# Redesigning a nanobody against acylphosphatase

The target is an acylphosphatase from Bacteroidota, possibly a single domain of it. The site is a face where a helix lies beside beta strands, offering acidic side chains, hydrophobic patches and an exposed strand edge.

Target sequence: MIRYKVVITGKVQGVFFRKYALEKGRELQLTGWVCNQPDGSVLSMAQGTPEAVEAFIEWCRTGSPSAAVAAVYTEELPASSLPAFHIRN

Starting nanobody: QVQLVESGGGLVQAEGSLRLSCLVSGDTVNLFNIGWYRQAPGKQREFVARIFGRNYIKYADSVRGRFTISKDNSKKTLYLQMGSLQPEDTAVYYCRLNYAHRYWGQGTQVTVSS

In silico complex, binder last:
């Protein structure tokens, strides 16, 4: 199990990004969460198998249908207990 | 901004070895998702090997056991040690970094003669 901090920039708020990220995270059986940040970016804490986390990050480069993703920053963090993937506000 | 420069390609006889390097330059990059792809003449670019995260490594089946991927984070350099080379390994080898964006290098030619 690995954990990644993922910061998604661009036109990513107000475009259902978190809804689609939730669906993708559940499909990949991730633990963690996704939220909007005050600076206009989306932040996710994604934990799972290396393959699942990699697939999630690759999906984030496209995002929701209405998103215009500019960049996806990633950082590996120590794994710990996280609940099932959910939207955090 | 971010640049990837491959080196170490060349002409080698079958069963020979080569070591490829990919130097990553640019501010505030990390090498958490970096790997090698190759493209033979008339073929699509294909996956060879990559490192994801600290040490999650994947190889294409065609190179497993013959190639070894590694990186040196302090030198911002990715390596591919290629052993037991065969003519079908002839290709342009590309370094790819997935950080903020997907970045590609210019490629380095590897030619394996029989």
């Amino acid at each position: 199990m690995i954990r990644y901090k993922v910061v998604i920039t661009g036109k990513v708020q107000g475009v259902f990004f978190r809804k689609y990220a939730l669906e993708k995270g559940r499909e990949l059986q991730l633990t963690g969460w996704v939220c909007n940040q005050p600076d206009g970016s989306v932040l996710s804490m994604a934990q799972g198998t290396p393959e699942a986390v990699e697939a999630f990050i690759e999906w984030c480069r496209t995002g929701s249908p209405s998103a215009a993703v500019a960049a996806v920053y990633t950082e590996e963090l120590p794994a710990s207990s996280l609940p099932a993937f959910h939207i955090r506000n | 901004q971010v640049q990837l420069v491959e080196s170490g390609g060349g002409l080698v006889q079958a069963e020979g070895s080569l070591r490829l390097s990919c130097l990553v330059s640019g501010d505030t990059v990390n090498l958490f998702n970096i790997g090698w792809y190759r493209q033979a003449p008339g073929k699509q670019r294909e996956f060879v090997a990559r490192i994801f995260g600290r040490n999650y490594i994947k190889y294409a089946d065609s190179v497993r056991g013959r190639f070894t991927i590694s990186k040196d984070n302090s030198k911002k350099t990715l390596y591919l040690q290629m052993g037991s080379l065969q003519p079908e390994d002839t290709a342009v080898y590309y370094c790819r970094l997935n950080y903020a964006h997907r970045y590609w290098g210019q490629g380095t030619q590897v030619t394996v003669s029989s």

Residues are numbered sequentially along each chain, not by an antibody scheme. All structures and effects here come from computation, and none is measured experimentally. Each candidate is built from and compared with the best design so far, called the parent sequence. Replacements are always in the binder.

## A100P and H101N

What happens when two neighbouring CDR3 residues become proline and asparagine?

The candidate is predicted to bind more tightly and becomes the parent sequence. Like the alanine, binder P100 pairs its backbone with target V72 and rests against Y73. Binder N101 keeps histidine's contacts with target A70 and A71. Nearby, binder Y99 gains contact with target I57 and takes over hydrogen bonding to E58 from binder N98. Proline may stiffen the loop helpfully, although neither replacement is tested alone.

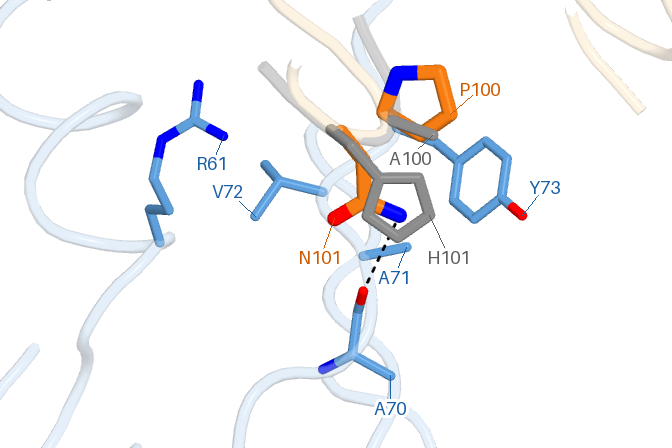
A100P and H101N beside target A70, A71, V72 and Y73, with old side chains gray, new ones orange and target residues blue. These views use one predicted model apiece and draw its polar contacts as dashes; the text follows the consensus of the predictions, so the two can differ.

## F52L and Y99D

How does the binder fare with leucine in CDR2 and aspartate in CDR3?

It is predicted to bind far more weakly, and no reliable pose emerges. Binder F52 lies against target Y4, V53, E54 and I57, while binder Y99 covers target I57, R61, V72 and T74 and hydrogen-bonds to E58. Aspartate would remove that ring and bring negative charge near the glutamate, a plausible source of harm.

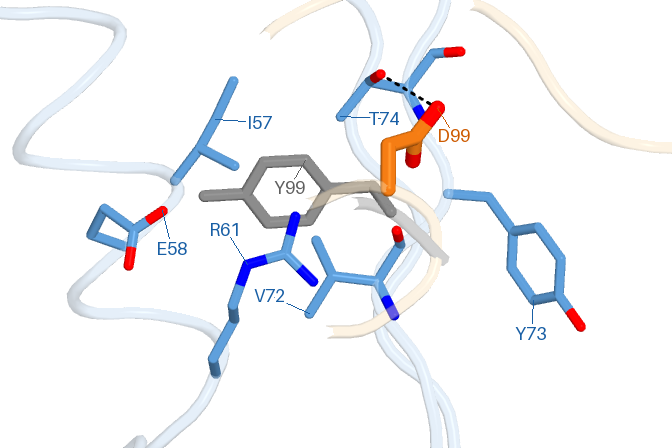
Y99D near target I57, E58, R61 and V72.

## F32H, Y99W and R102K

What follows from these replacements in CDR1 and CDR3?

They are predicted to destabilize the complex severely, leaving its arrangement uncertain. In the parent sequence, F32 contacts target E75 and E76, and R102 forms a salt bridge with target E58. Lysine keeps the charge with a different geometry, and tryptophan may be too bulky for the space binder Y99 fills. Their separate effects are unknown.

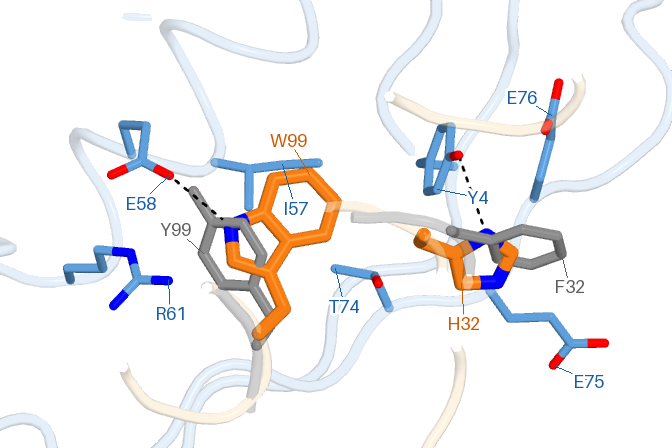
Y99W and F32H with target Y4, I57, E58, E75 and E76.

## T28W, F52Y and Y99F

What does this set of aromatic replacements do?

The candidate greatly underperforms in silico, without a dependable pose. Binder T28, in CDR1, has no steady target contact to lose. F52Y adds a hydroxyl to a partly hydrophobic patch, while Y99F removes the hydroxyl that probably bonds to target E58. Either could be costly.

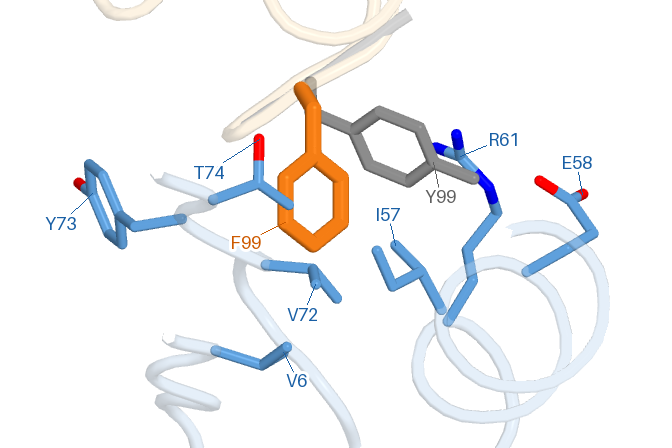
Y99F, overlaid on the parent's pose, with target I57, E58, R61 and V72.

## F32L and G53A

What is the effect of leucine in CDR1 with alanine in CDR2?

The pair is predicted to improve binding, and both are carried forward. Binder L32 only grazes target Y4 and E76, giving up the ring's packing on E75 and E76. Binder A53 rests on target I2, where a methyl group suits the hydrophobic surface. The backbone hydrogen bond to target Y4 passes from binder position 53 to F52, and binder R54 adds one to target E76. A closer CDR2 fit may explain the gain.

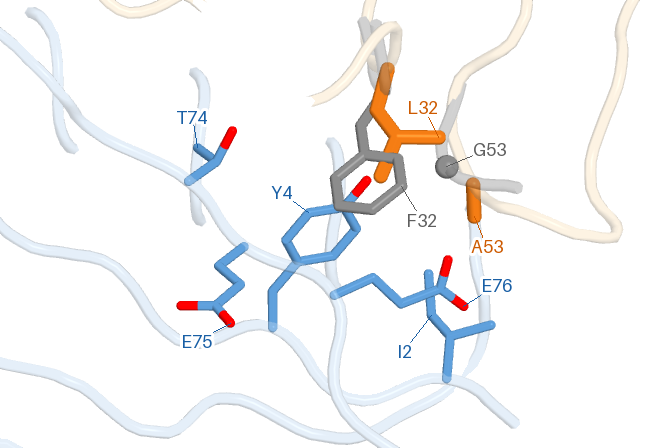
F32L and G53A beside target I2, Y4, E75 and E76.

## L32V and Y56F

How do a shorter CDR1 side chain and one less CDR2 hydroxyl affect the complex?

Together they are predicted to impair binding severely, and no convincing pose is found. Binder Y56 sits on target P50 and hydrogen-bonds to E51, a bond phenylalanine's ring cannot supply. Binder L32 makes little contact, though valine could alter its loop's shape.

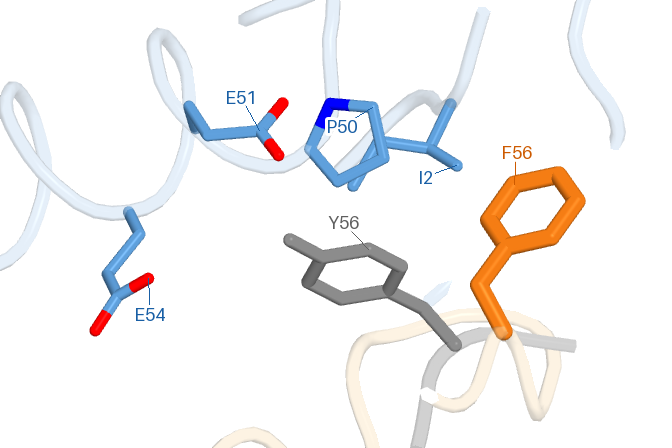
Y56F near target P50, E51 and E54.

## R50K and K58D

What comes of changing two basic residues in CDR2?

Much weaker binding is predicted, with no trustworthy placement on the target. Binder R50 forms a salt bridge with target E54, which binder K58 just brushes. Lysine at 50 preserves the charge, but aspartate at 58 reverses it and may repel that glutamate.

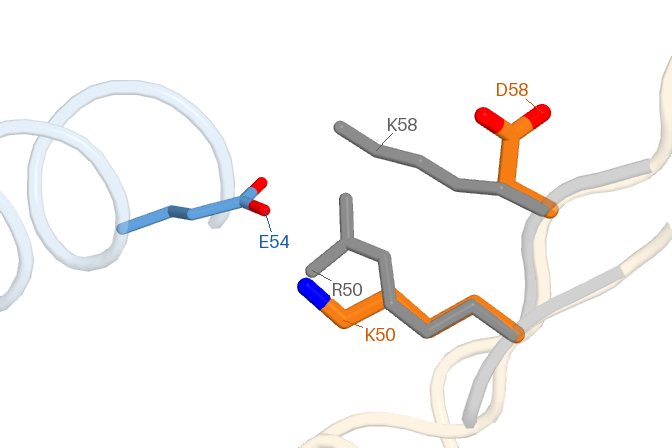
R50K and K58D, overlaid on the parent's pose, with target E54.

## F52Y and Y99L

What if the binder has tyrosine at 52 and leucine at 99?

This candidate underperforms badly in silico, and its pose is unresolved. Leucine is hydrophobic, but lacks both Y99's broad ring and its means of bonding to target E58. The new hydroxyl at 52 may also fit poorly among target I2, V53 and I57.

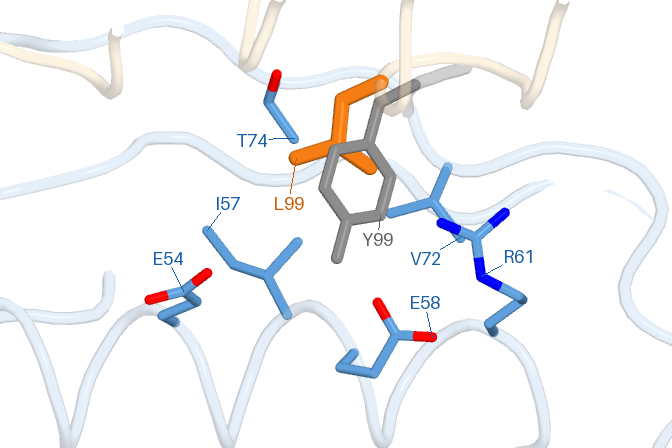
Y99L, overlaid on the parent's pose, with target I57, E58, V72 and T74.

## L32F and P100L

What results from restoring phenylalanine in CDR1 while placing leucine in CDR3?

The combination is predicted to destabilize the complex greatly, and no clear pose remains. Binder F32 is compatible with earlier modelled complexes, so suspicion falls on P100L. Leucine is larger and less constrained than proline, and may disturb the pairing with target V72 and packing on Y73.

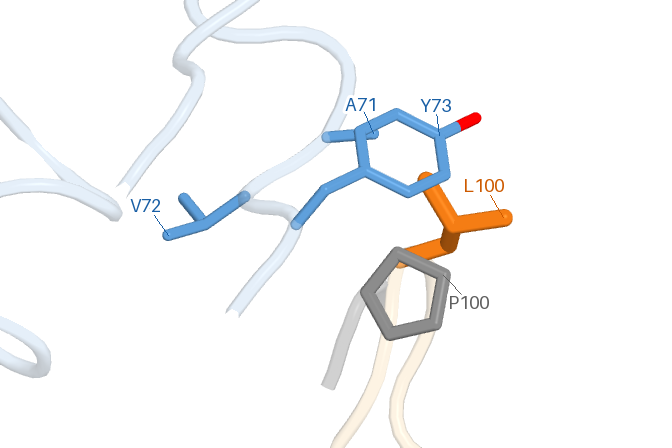
P100L, overlaid on the parent's pose, with target A71, V72 and Y73.

## R54G and Y99F

How does the binder respond to glycine in CDR2 and phenylalanine in CDR3?

It is predicted to bind much more weakly and has no reliable pose. Binder R54 engages target E76 through packing, hydrogen bonds and a salt bridge, and glycine could keep only backbone interactions. With Y99's hydroxyl also gone, two links to target glutamates are probably lost together.

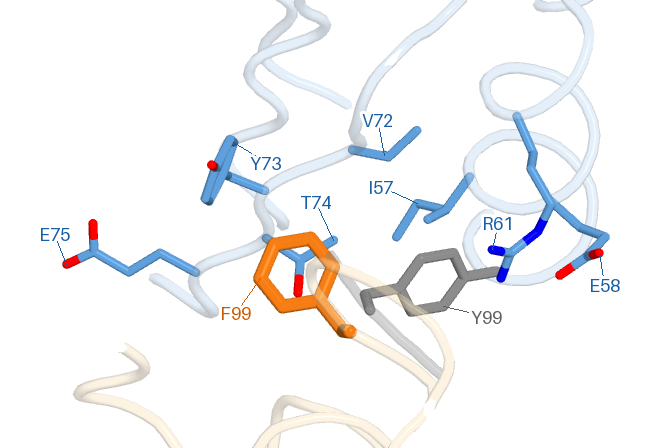
Y99F, overlaid on the parent's pose, with target I57, E58, R61 and T74.

## K58N and P100G

What do asparagine in CDR2 and glycine in CDR3 bring?

They are predicted to impair binding substantially, although a pose persists. Binder G100 still pairs with target V72 and adds a backbone bond to R61, but loses the packing on Y73. Binder N58 no longer reaches target E54, and binder N33 loses its bond to target T74. Greater loop flexibility and less positive charge may both contribute.

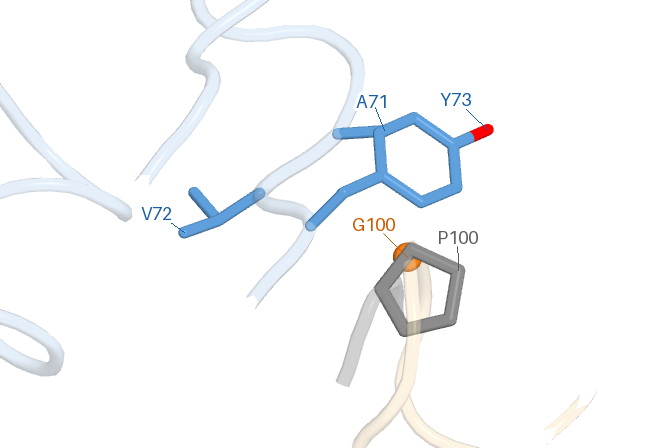
P100G beside target A71, V72 and Y73.

## L32H and R54N

What happens with neutral polar residues at these CDR1 and CDR2 positions?

The candidate underperforms by a wide margin in silico, with no settled pose. Asparagine is too short and uncharged to reproduce binder R54's salt bridge with target E76. Histidine replaces a leucine that scarcely meets the target, so contacts say little about its role.

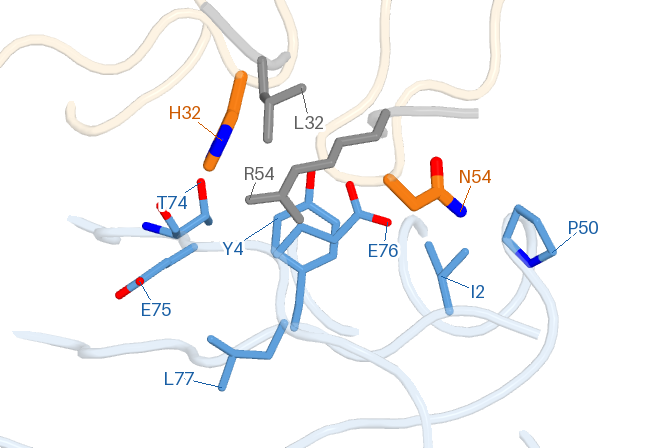
R54N and L32H, overlaid on the parent's pose, with target Y4, E75 and E76.

## N33L, R50K and F52L

What does leucine in CDR1 do alongside lysine and leucine in CDR2?

The three are predicted to stabilize the complex and enter the parent sequence. Binder L33 trades asparagine's hydrogen bond to target T74 for packing on Y4 and T74, perhaps gaining hydrophobic burial. Binder K50 keeps the salt bridge with target E54. Binder L52 retains the backbone bond to target Y4 but packs only against E54.

No single replacement can take the credit. Still, F52L and R50K are tolerated here, which points to their earlier partners, Y99D and K58D, as the likelier liabilities.

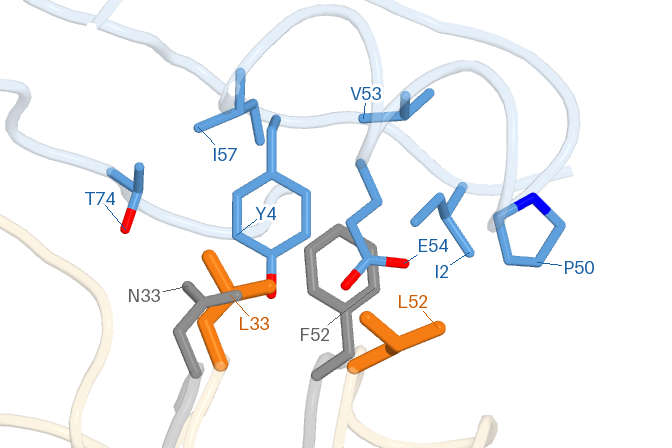
F52L and N33L among target I2, Y4, E54, I57 and T74.

## L52W and Y56E

How do tryptophan and glutamate fare in CDR2?

Far weaker binding is predicted, and the binder cannot be placed with confidence. Tryptophan may crowd the space beside target Y4 and E54. Glutamate removes binder Y56's ring from target P50 and would put like charge near E51.

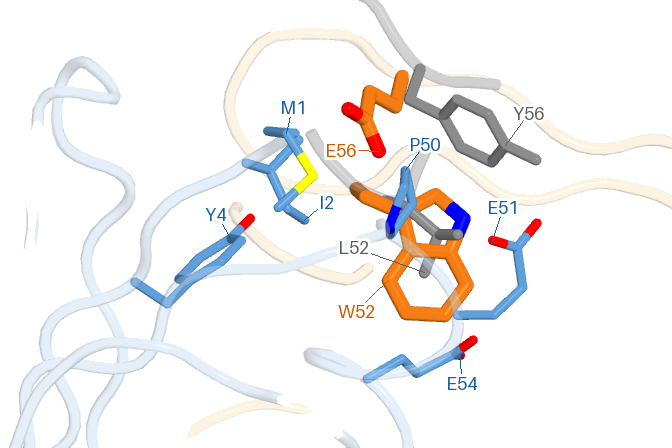
L52W and Y56E, overlaid on the parent's pose, with target Y4, P50, E51 and E54.

## L32G and R102W

What is the result of glycine in CDR1 and tryptophan in CDR3?

The pair is predicted to destabilize the complex markedly, though a pose is retained. Binder W102 packs on target R61 and removes a like-charge pairing, but forfeits the salt bridge with E58. Binder G32 just skims target Y4, and binder R54 loses its salt bridge with target E76. New contacts, including binder L33 on target I57, apparently cannot compensate.

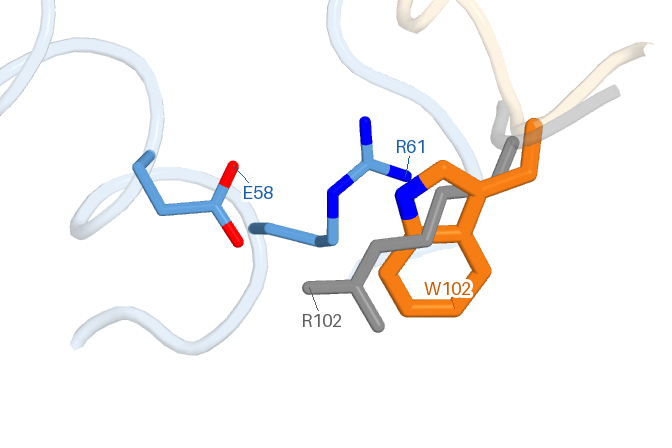
R102W beside target E58 and R61.

## L52F and R102D

What follows when phenylalanine returns to CDR2 and aspartate enters CDR3?

The candidate is predicted to bind far more weakly, without a credible pose. Binder F52 fits earlier parent sequences, making R102D the likelier cause. Aspartate might attract target R61, but it would replace the salt bridge to E58 with repulsion.

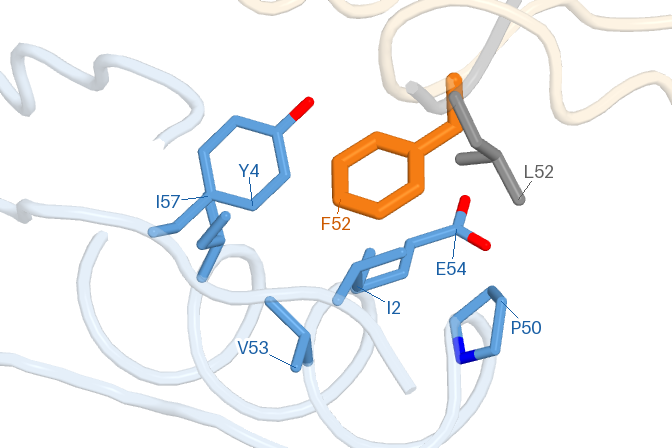
L52F near target Y4, V53, E54 and I57.

## The resulting design

The best design carries F32L, N33L, R50K, F52L, G53A, A100P and H101N. It is predicted to bind far more tightly than the starting nanobody, with a confidently modelled interface.

Final sequence: QVQLVESGGGLVQAEGSLRLSCLVSGDTVNLLLIGWYRQAPGKQREFVAKILARNYIKYADSVRGRFTISKDNSKKTLYLQMGSLQPEDTAVYYCRLNYPNRYWGQGTQVTVSS

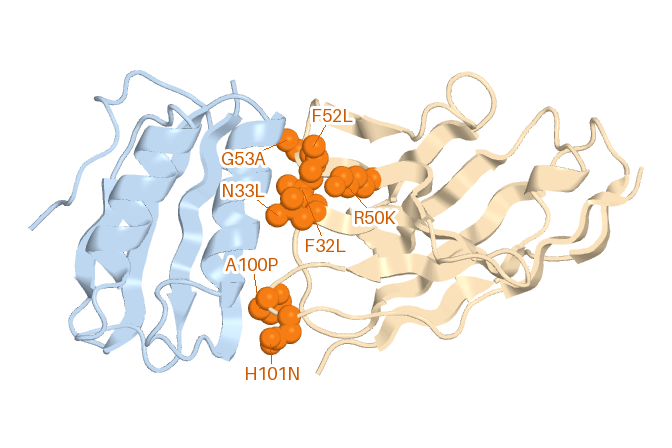
The final complex, with the target pale blue, the binder pale orange and side chains that differ from the start as orange spheres.

## What this target wants from a binder

Because replacements come in groups, these preferences are inferences. The predictions favor positive side chains facing the target's glutamates: lysine or arginine at binder 50 for E54, and arginine at 54 for E76 and at 102 for E58. They also favor tyrosines that both pack and hydrogen-bond, with binder Y56 at target P50 and E51, and binder Y99 between the helix and strand. Every candidate that replaces either tyrosine fares much worse.

For the hydrophobic surfaces, the predictions favor modest side chains: binder L33 against target Y4 and T74, A53 against target I2, leucine or phenylalanine at 52, and P100 at the strand edge formed by target V72 and Y73. They disfavor acidic residues near the glutamates, losing salt bridges, and probably glycine or leucine at binder 100.